Mutations at the interface between a nanobody and a helix-turn-helix protein

The target was a helix-turn-helix domain protein from Desulfovibrionaceae: MKRDGNKIRAWMVERRISVSDVARSAGISRSMVSETIHGRRNNRKALRALIEVGCPEKLLSLPEDLQGQQAA

The starting binder was a nanobody, numbered sequentially along its chain: EVQLVESGGGLVQPGGSLRLSCAASGFIFRIYFMSWVRQAPGKGLEWIGRISNSDDISYNPSLKSLVTISRDNSKNTLYLQMNSLRAEDTATYYCARTSYRSEYGDGIWGQGTTVTVSS

This is the structural model for those sequences.
């Protein structure tokens, strides 16, 4: 139900992906990415960027409309 | 502007080798998964393989012995090394920015480079 921001950040660190990288890729602020990672927001651009760089979906607690967004 | 530009295609004899390059620009190359895909004349798309942002590689099993995928993040470049080429390897080769979720990703593709294997 809630995102585990510490697990998401640990995954990012292991891949050498910073919050700034995700923010630049998504075209949004670092703050919006951080708040989304820690579950205070559900910013769709941040979540899509995390999916695109390979963040495990189990860590992301995706909103229902993003759970079905896969290439056919 | 996000761009992928393939190069290195051309005419090669059977049994030959060729290295294709894909120059990336307009995005943070090192954090994305990248793929190679090909399309032979009159055929559908055939996935060749994918390389992750941590250099883990998955190959199409039927092509695994013929190809090697690599990337150089310092040059924003993806590579495909092909060996022991045969006429059936004649195709247009595309690179694509992809994701763990889908091999064809978010629809960012290069224009392709054509490889012709012929004596």
């Amino acid at each position: 139900m809630k995102r585990d921001g510490n697990k998401i950040r640990a995954w990012m660190v292991e891949r050498r992906i910073s919050v700034s990288d995700v923010a630049r890729s998504a075209g949004i602020s670092r703050s919006m990415v951080s708040e989304t990672i820690h579950g205070r927001r559900n910013n769709r651009k941040a979540l899509r960027a995390l999916i695109e760089v390979g963040c495990p979906e189990k860590l992301l607690s995706l909103p229902e409309d993003l759970q079905g967004q896969q290439a056919a | 502007e996000v761009q992928l530009v393939e190069s290195g295609g051309g005419l090669v004899q059977p049994g030959g080798s060729l290295r294709l390059s894909c120059a990336a620009s307009g995005f943070i190359f090192r954090i994305y998964f990248m793929s190679w895909v090909r399309q032979a004349p009159g055929k559908g798309l055939e996935w060749i393989g994918r390389i992750s942002n941590s250099d883990d590689i998955s190959y199409n099993p039927s092509l695994k012995s013929l190809v090697t995928i690599s990337r150089d993040n310092s040059k924003n470049t993806l590579y495909l090394q092909m060996n022991s080429l045969r006429a059936e390897d004649t195709a247009t080769y595309y690179c694509a920015r992809t994701s763990y979720r889908s091999e064809y990703g978010d629809g960012i593709w290069g224009q392709g480079t054509t490889v012709t294997v012929s004596s």

Nothing was measured in the laboratory, so structures and outcomes alike are computed predictions.

The first variant put aspartate in place of the binder's Arg30 and alanine in place of Arg101. Against the starting design, which served as the template, the computed effect on binding was strongly negative. Arg30, in CDR1, had formed a salt bridge with target Asp21 and a hydrogen bond to the backbone of target Arg16. Arg101, in CDR3, had paired with the target's Glu57, bonded to its Leu66 backbone and lain against its Ile51 and Gln69. The variant could not be placed reliably on the target, plausibly because both charge pairs were gone.

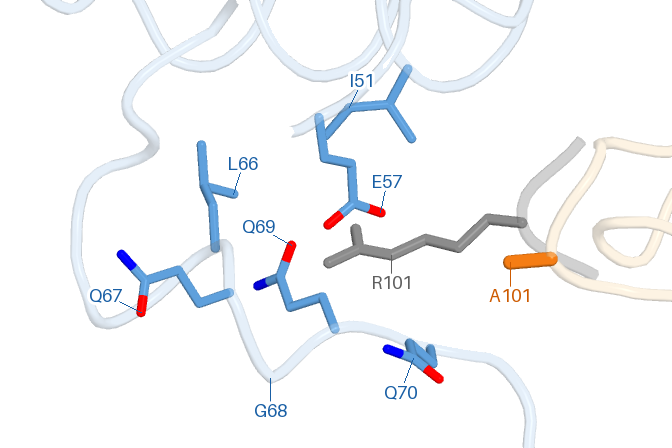
Alanine (orange) in place of Arg101 (gray), with the variant laid onto the template's pose and target residues, including Ile51, Glu57, Leu66 and Gln69, in blue. Each close-up shows one of several predicted models, with close polar atoms joined by dashes; only those that persist from model to model count as bonds in the text.

With asparagine in place of the binder's Ile28 and glycine in place of Ser99, predicted binding deteriorated. In CDR1, Asn28 traded packing against target Asp21 and Arg24 for a hydrogen bond to Asp21, while in CDR3, Gly99 lost most of the contact with target Glu52. Binder Tyr100 gained a backbone hydrogen bond to that glutamate, but CDR1 lost some packing on target Ile17 and Val53, and its Arg30 approached the like charge of target Arg16. The new bonds apparently did not repay these costs.

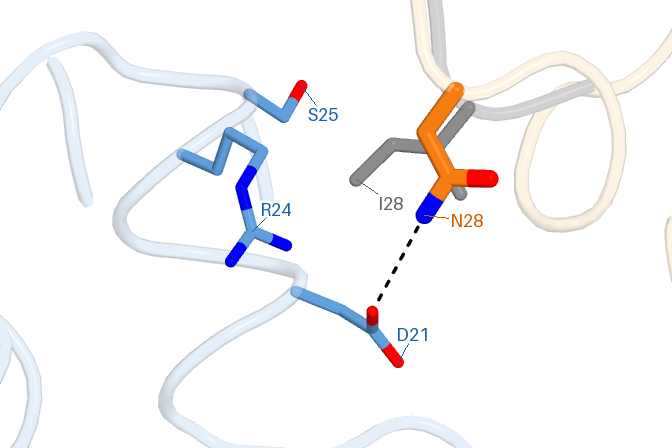
Asparagine in place of Ile28, beside target Asp21, Arg24 and Ser25.

Once CDR3 carried threonine in place of Arg101 and leucine in place of Gly105, the nanobody was predicted to be a weaker binder. Thr101 still met target Gln69 but lost the links to Ile51, Glu57 and Leu66, as might be expected of a short, neutral side chain. Position 105 had no lasting contact before or after, making the missing arginine the likelier cause, though it was not isolated.

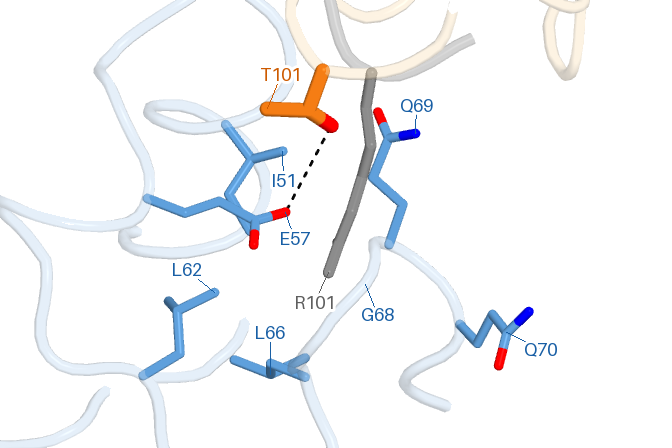
Threonine in place of Arg101, with target Ile51, Glu57, Leu66 and Gln69.

With tyrosine in place of the binder's Ile28 and phenylalanine in place of Gly105, modelled affinity went down sharply. Ile28 had rested on target Asp21 and Arg24, whereas Gly105 had made no persistent contact. The rings may have crowded the interface or distorted CDR3, but no dependable complex emerged to show which.

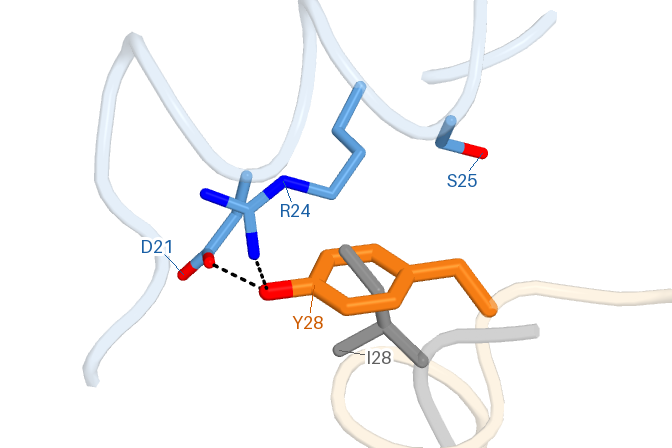
Tyrosine in place of Ile28, with target Asp21, Arg24 and Ser25.

The variant with asparagine in place of Ile28 and valine in place of Ile31 seemed, in the prediction, to bind far less strongly than the template. Its position on the target was uncertain. Ile31, in CDR1, had fitted against target Ile17, Asp21 and Val53, and the shorter valine may have underfilled this largely hydrophobic patch. Asn28 had already appeared in a weaker variant, however, so valine could not take sole blame.

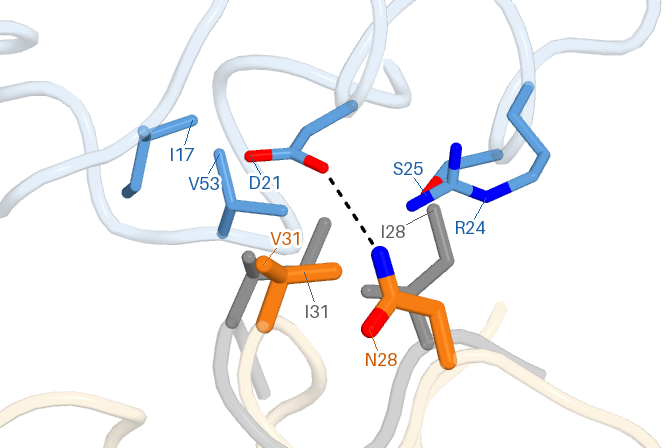
Valine in place of Ile31 and asparagine in place of Ile28, with target Ile17, Asp21, Arg24 and Val53.

For threonine in place of the binder's Ser99, predicted affinity was essentially unaltered. Both small hydroxyl-bearing residues lay against target Glu52, suggesting room for an extra methyl group but no benefit from it. The starting design remained the template.

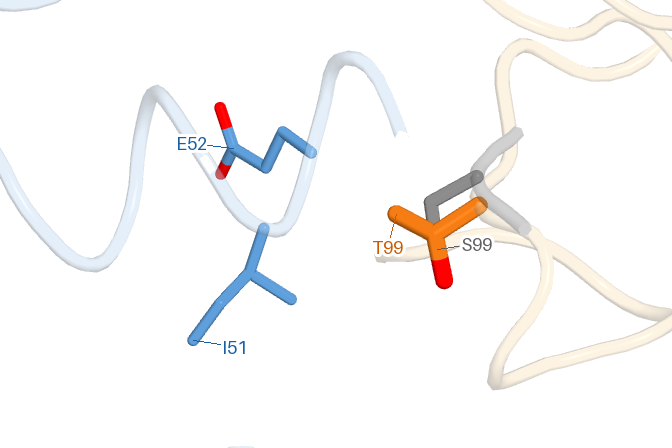
Threonine in place of Ser99, near target Ile51 and Glu52.

Valine in place of Thr98, together with proline in place of Tyr100, was computed to be positive for binding. Within CDR3, Val98 only grazed target Glu52, as threonine had. Pro100 kept the tyrosine's contact with target Gly54 and added one with Glu52, although binder Tyr32 lost its packing on target Val53. Proline may have stiffened the loop in a suitable shape, but neither mutation was tested alone. Both were carried into the new template.

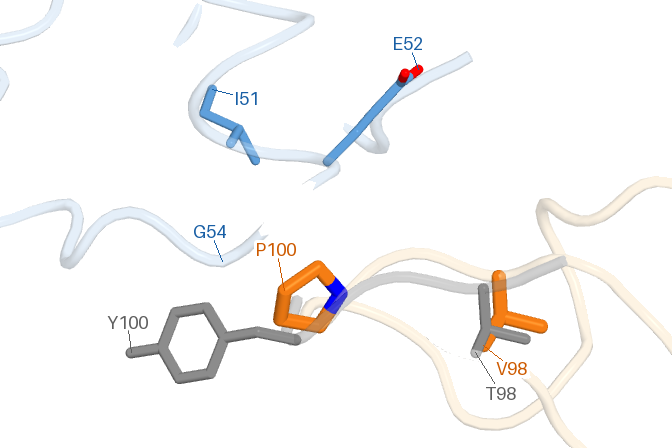
Proline in place of Tyr100 and valine in place of Thr98, near target Ile51, Glu52 and Gly54.

After glutamate was put in place of the binder's Arg101, predicted binding deteriorated severely. In this template the arginine had paired with target Glu57, bonded to the backbones of Leu66 and Gln69, and lain along Ile51 and the loop from Gly68 to Gln70. No reliable complex was obtained, probably because glutamate would repel Glu57 and could not donate those hydrogen bonds.

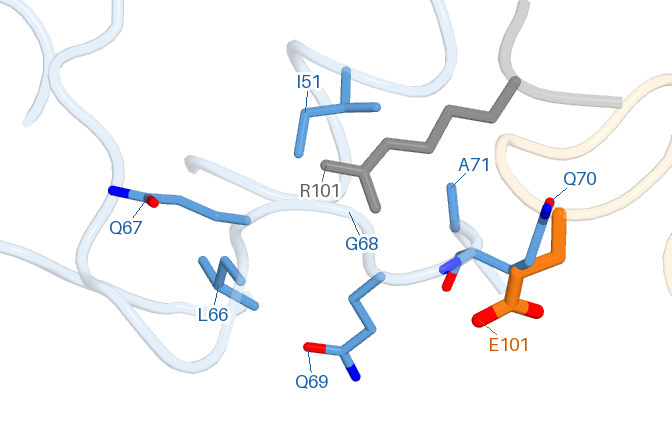
Glutamate in place of Arg101, laid onto the template's pose beside target Ile51 and Leu66 to Ala71.

Once threonine stood in place of Phe33 in CDR1, the nanobody became a weaker binder in the prediction. The ring had covered target Gly54, where the lack of a side chain lets a flat group approach the backbone, and threonine kept no stable contact. Binder Asn53, in CDR2, also moved its hydrogen bond from the backbone of target Val53 to that of Arg15, and binder Ser99 exchanged packing on target Glu52 for a hydrogen bond.

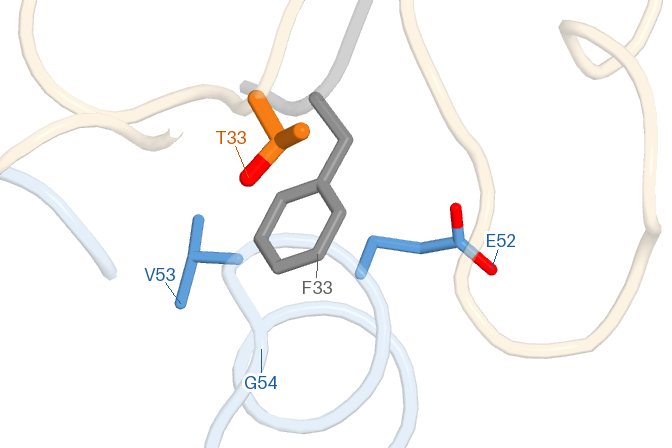
Threonine in place of Phe33, with target Glu52, Val53 and Gly54.

With leucine in place of the same Phe33, expected affinity went down. Leucine settled against target Val53 instead of Gly54, and binder Ser99 lost its packing on target Glu52. Together, the two replacements suggested that hydrophobicity was not enough here and that the ring's reach or flatness mattered.

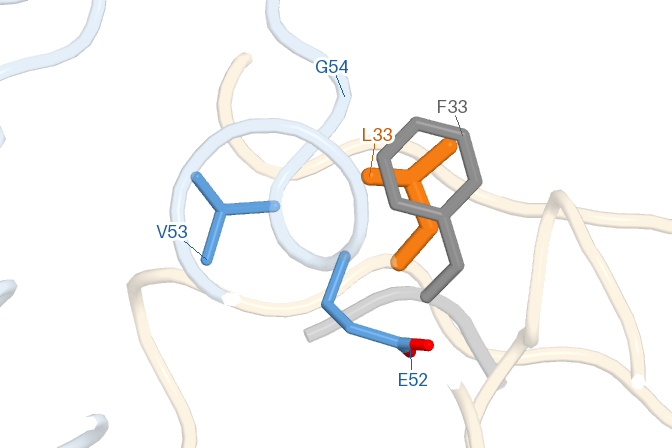
Leucine in place of Phe33, with target Glu52, Val53 and Gly54.

The variant with proline in place of Ser54 and valine in place of Pro100 appeared, as modelled, to bind less strongly than the template. In CDR2, Pro54 gained packing against target Arg15, and the neighbouring Asn53 turned from target Val53 to that arginine. In CDR3, Val100 lost target Glu52 and only brushed Gly54. Contact at Arg15 may have been a poor substitute, although the two mutations could not be separated.

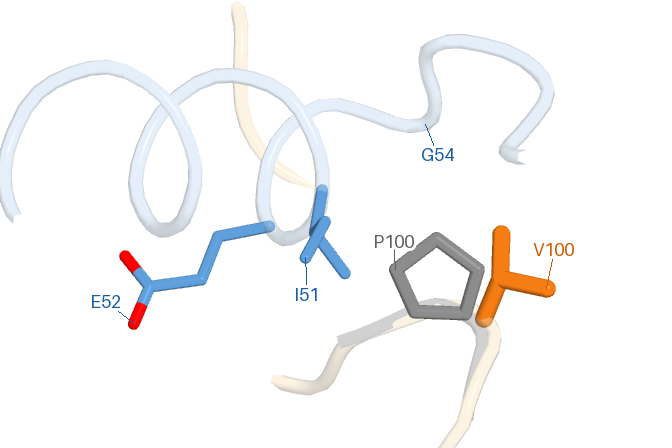
Valine in place of Pro100, near target Ile51, Glu52 and Gly54.

For tryptophan in place of the binder's Arg30, predicted affinity was badly compromised, and no trustworthy placement was found. A bulky, neutral ring could not reproduce the salt bridge with target Asp21 and probably also forfeited the bond to the backbone of target Arg16.

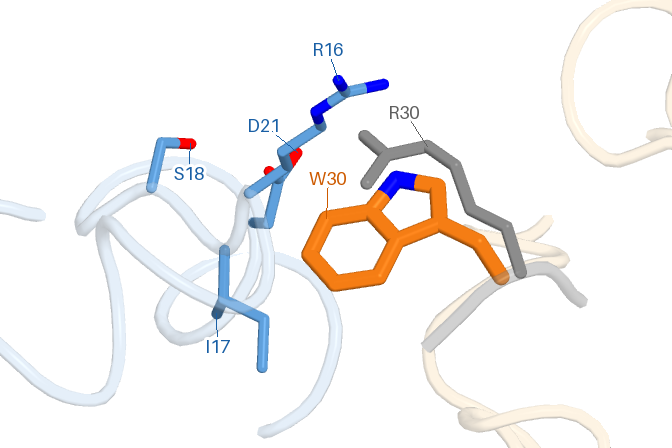
Tryptophan in place of Arg30, with target Arg16, Ile17, Ser18 and Asp21.

Arginine in place of Glu103 in CDR3 had a positive computed effect on binding. The glutamate had made no consistent contact, and the arginine only skimmed target Ala72, so contacts did little to explain the gain. A positive charge may have suited a loop that faced target Glu52, Glu57 and the end of the chain. This variant became the template.

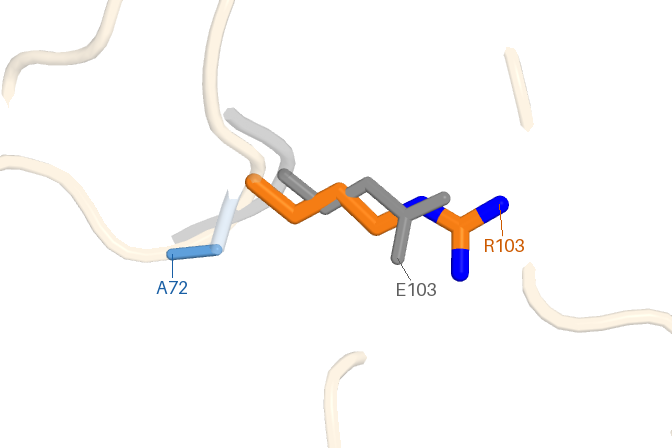
Arginine in place of Glu103, near target Ala72.

With histidine in place of the binder's Arg30 and glutamate in place of Ser54, modelled binding deteriorated greatly, leaving the complex ill defined. Histidine, shorter and mostly uncharged, was unlikely to preserve the pairing with target Asp21. Ser54 had lightly touched target Arg15, but any attraction to the new glutamate did not rescue the variant.

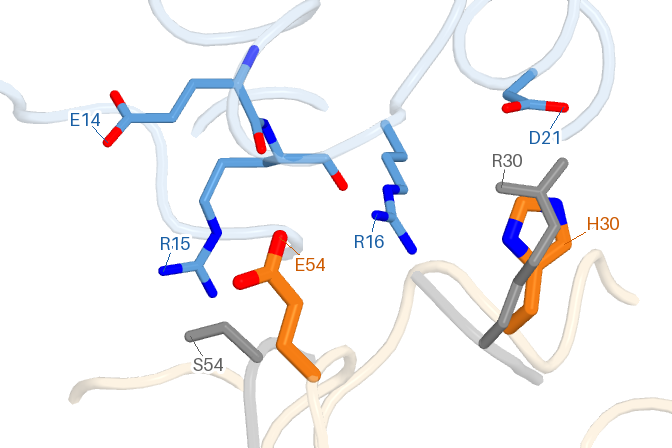
Histidine in place of Arg30 and glutamate in place of Ser54, with target Glu14, Arg15, Arg16 and Asp21.

Once glycine was introduced in place of Ser54, the nanobody was predicted to be neither a tighter nor a weaker binder. Both residues made only glancing contact with target Arg15, so the serine side chain probably contributed little. The template was retained.

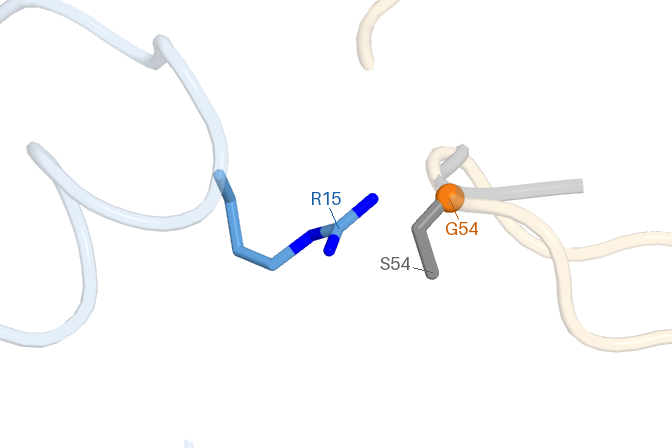
Glycine in place of Ser54, near target Arg15.

With arginine in place of Tyr104 in CDR3, computed affinity went down steeply. The tyrosine had leaned on target Ala72, whereas arginine found no lasting partner. Binder Ser99 and Pro100 also lost their packing on target Glu52 and Gly54, respectively. The ring may therefore have supported the wider loop, and positive charge was evidently not helpful everywhere along it.

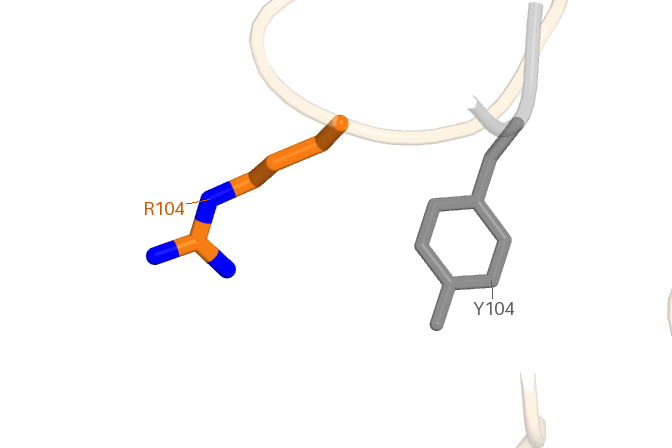
Arginine in place of Tyr104, with the template laid onto the variant's pose.

The variant with glycine in place of Arg103 seemed, by prediction, to bind less strongly than the template. Only a faint contact with target Ala72 disappeared. This suggested that arginine offered something beyond the removal of glutamate, perhaps its charge, although glycine might also have loosened the loop.

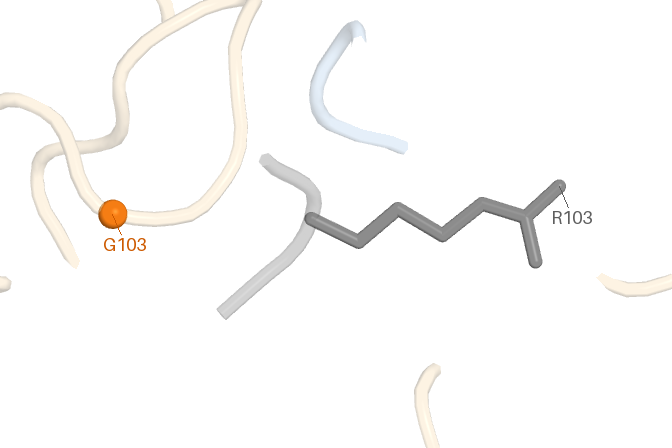
Glycine in place of Arg103, with the template laid onto the variant's pose.

The best design overall thus carried valine in place of Thr98, proline in place of Tyr100 and arginine in place of Glu103. It was predicted to bind far better than the starting nanobody, with a confidently modelled interface, and had this sequence: EVQLVESGGGLVQPGGSLRLSCAASGFIFRIYFMSWVRQAPGKGLEWIGRISNSDDISYNPSLKSLVTISRDNSKNTLYLQMNSLRAEDTATYYCARVSPRSRYGDGIWGQGTTVTVSS

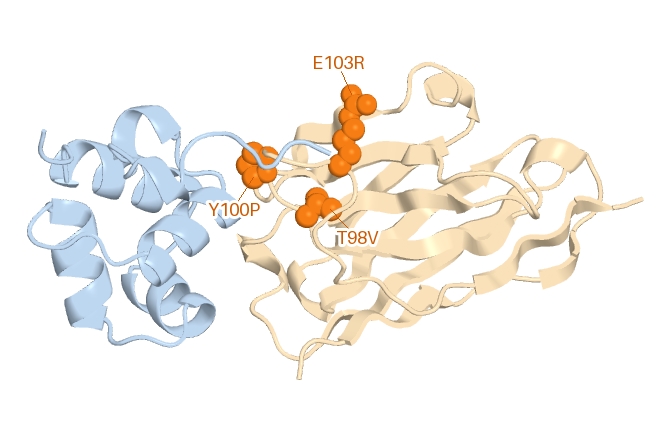
The whole final complex, with the target pale blue, the binder pale orange and the side chains that differ from the start as orange spheres.

Taken together, the predictions favored a binder anchored by two arginines, Arg30 against target Asp21 and Arg101 against target Glu57, each also hydrogen bonded to the target's backbone. In CDR1 they favored keeping the aromatic Phe33 over target Gly54 and, on the evidence of paired mutations only, the isoleucines at 28 and 31. Binder Tyr32 and Asn53 supplied hydrogen bonds to target Ser25 and the Val53 backbone but were never varied. In CDR3 they favored serine or threonine at 99 against target Glu52, valine at 98 together with proline at 100, arginine at 103 and tyrosine at 104 against target Ala72. Binder position 54 accepted either serine or glycine. The changes to avoid, by these predictions, were replacing either anchoring arginine, giving up the ring at 33 or 104, and trading established packing for new polar contacts.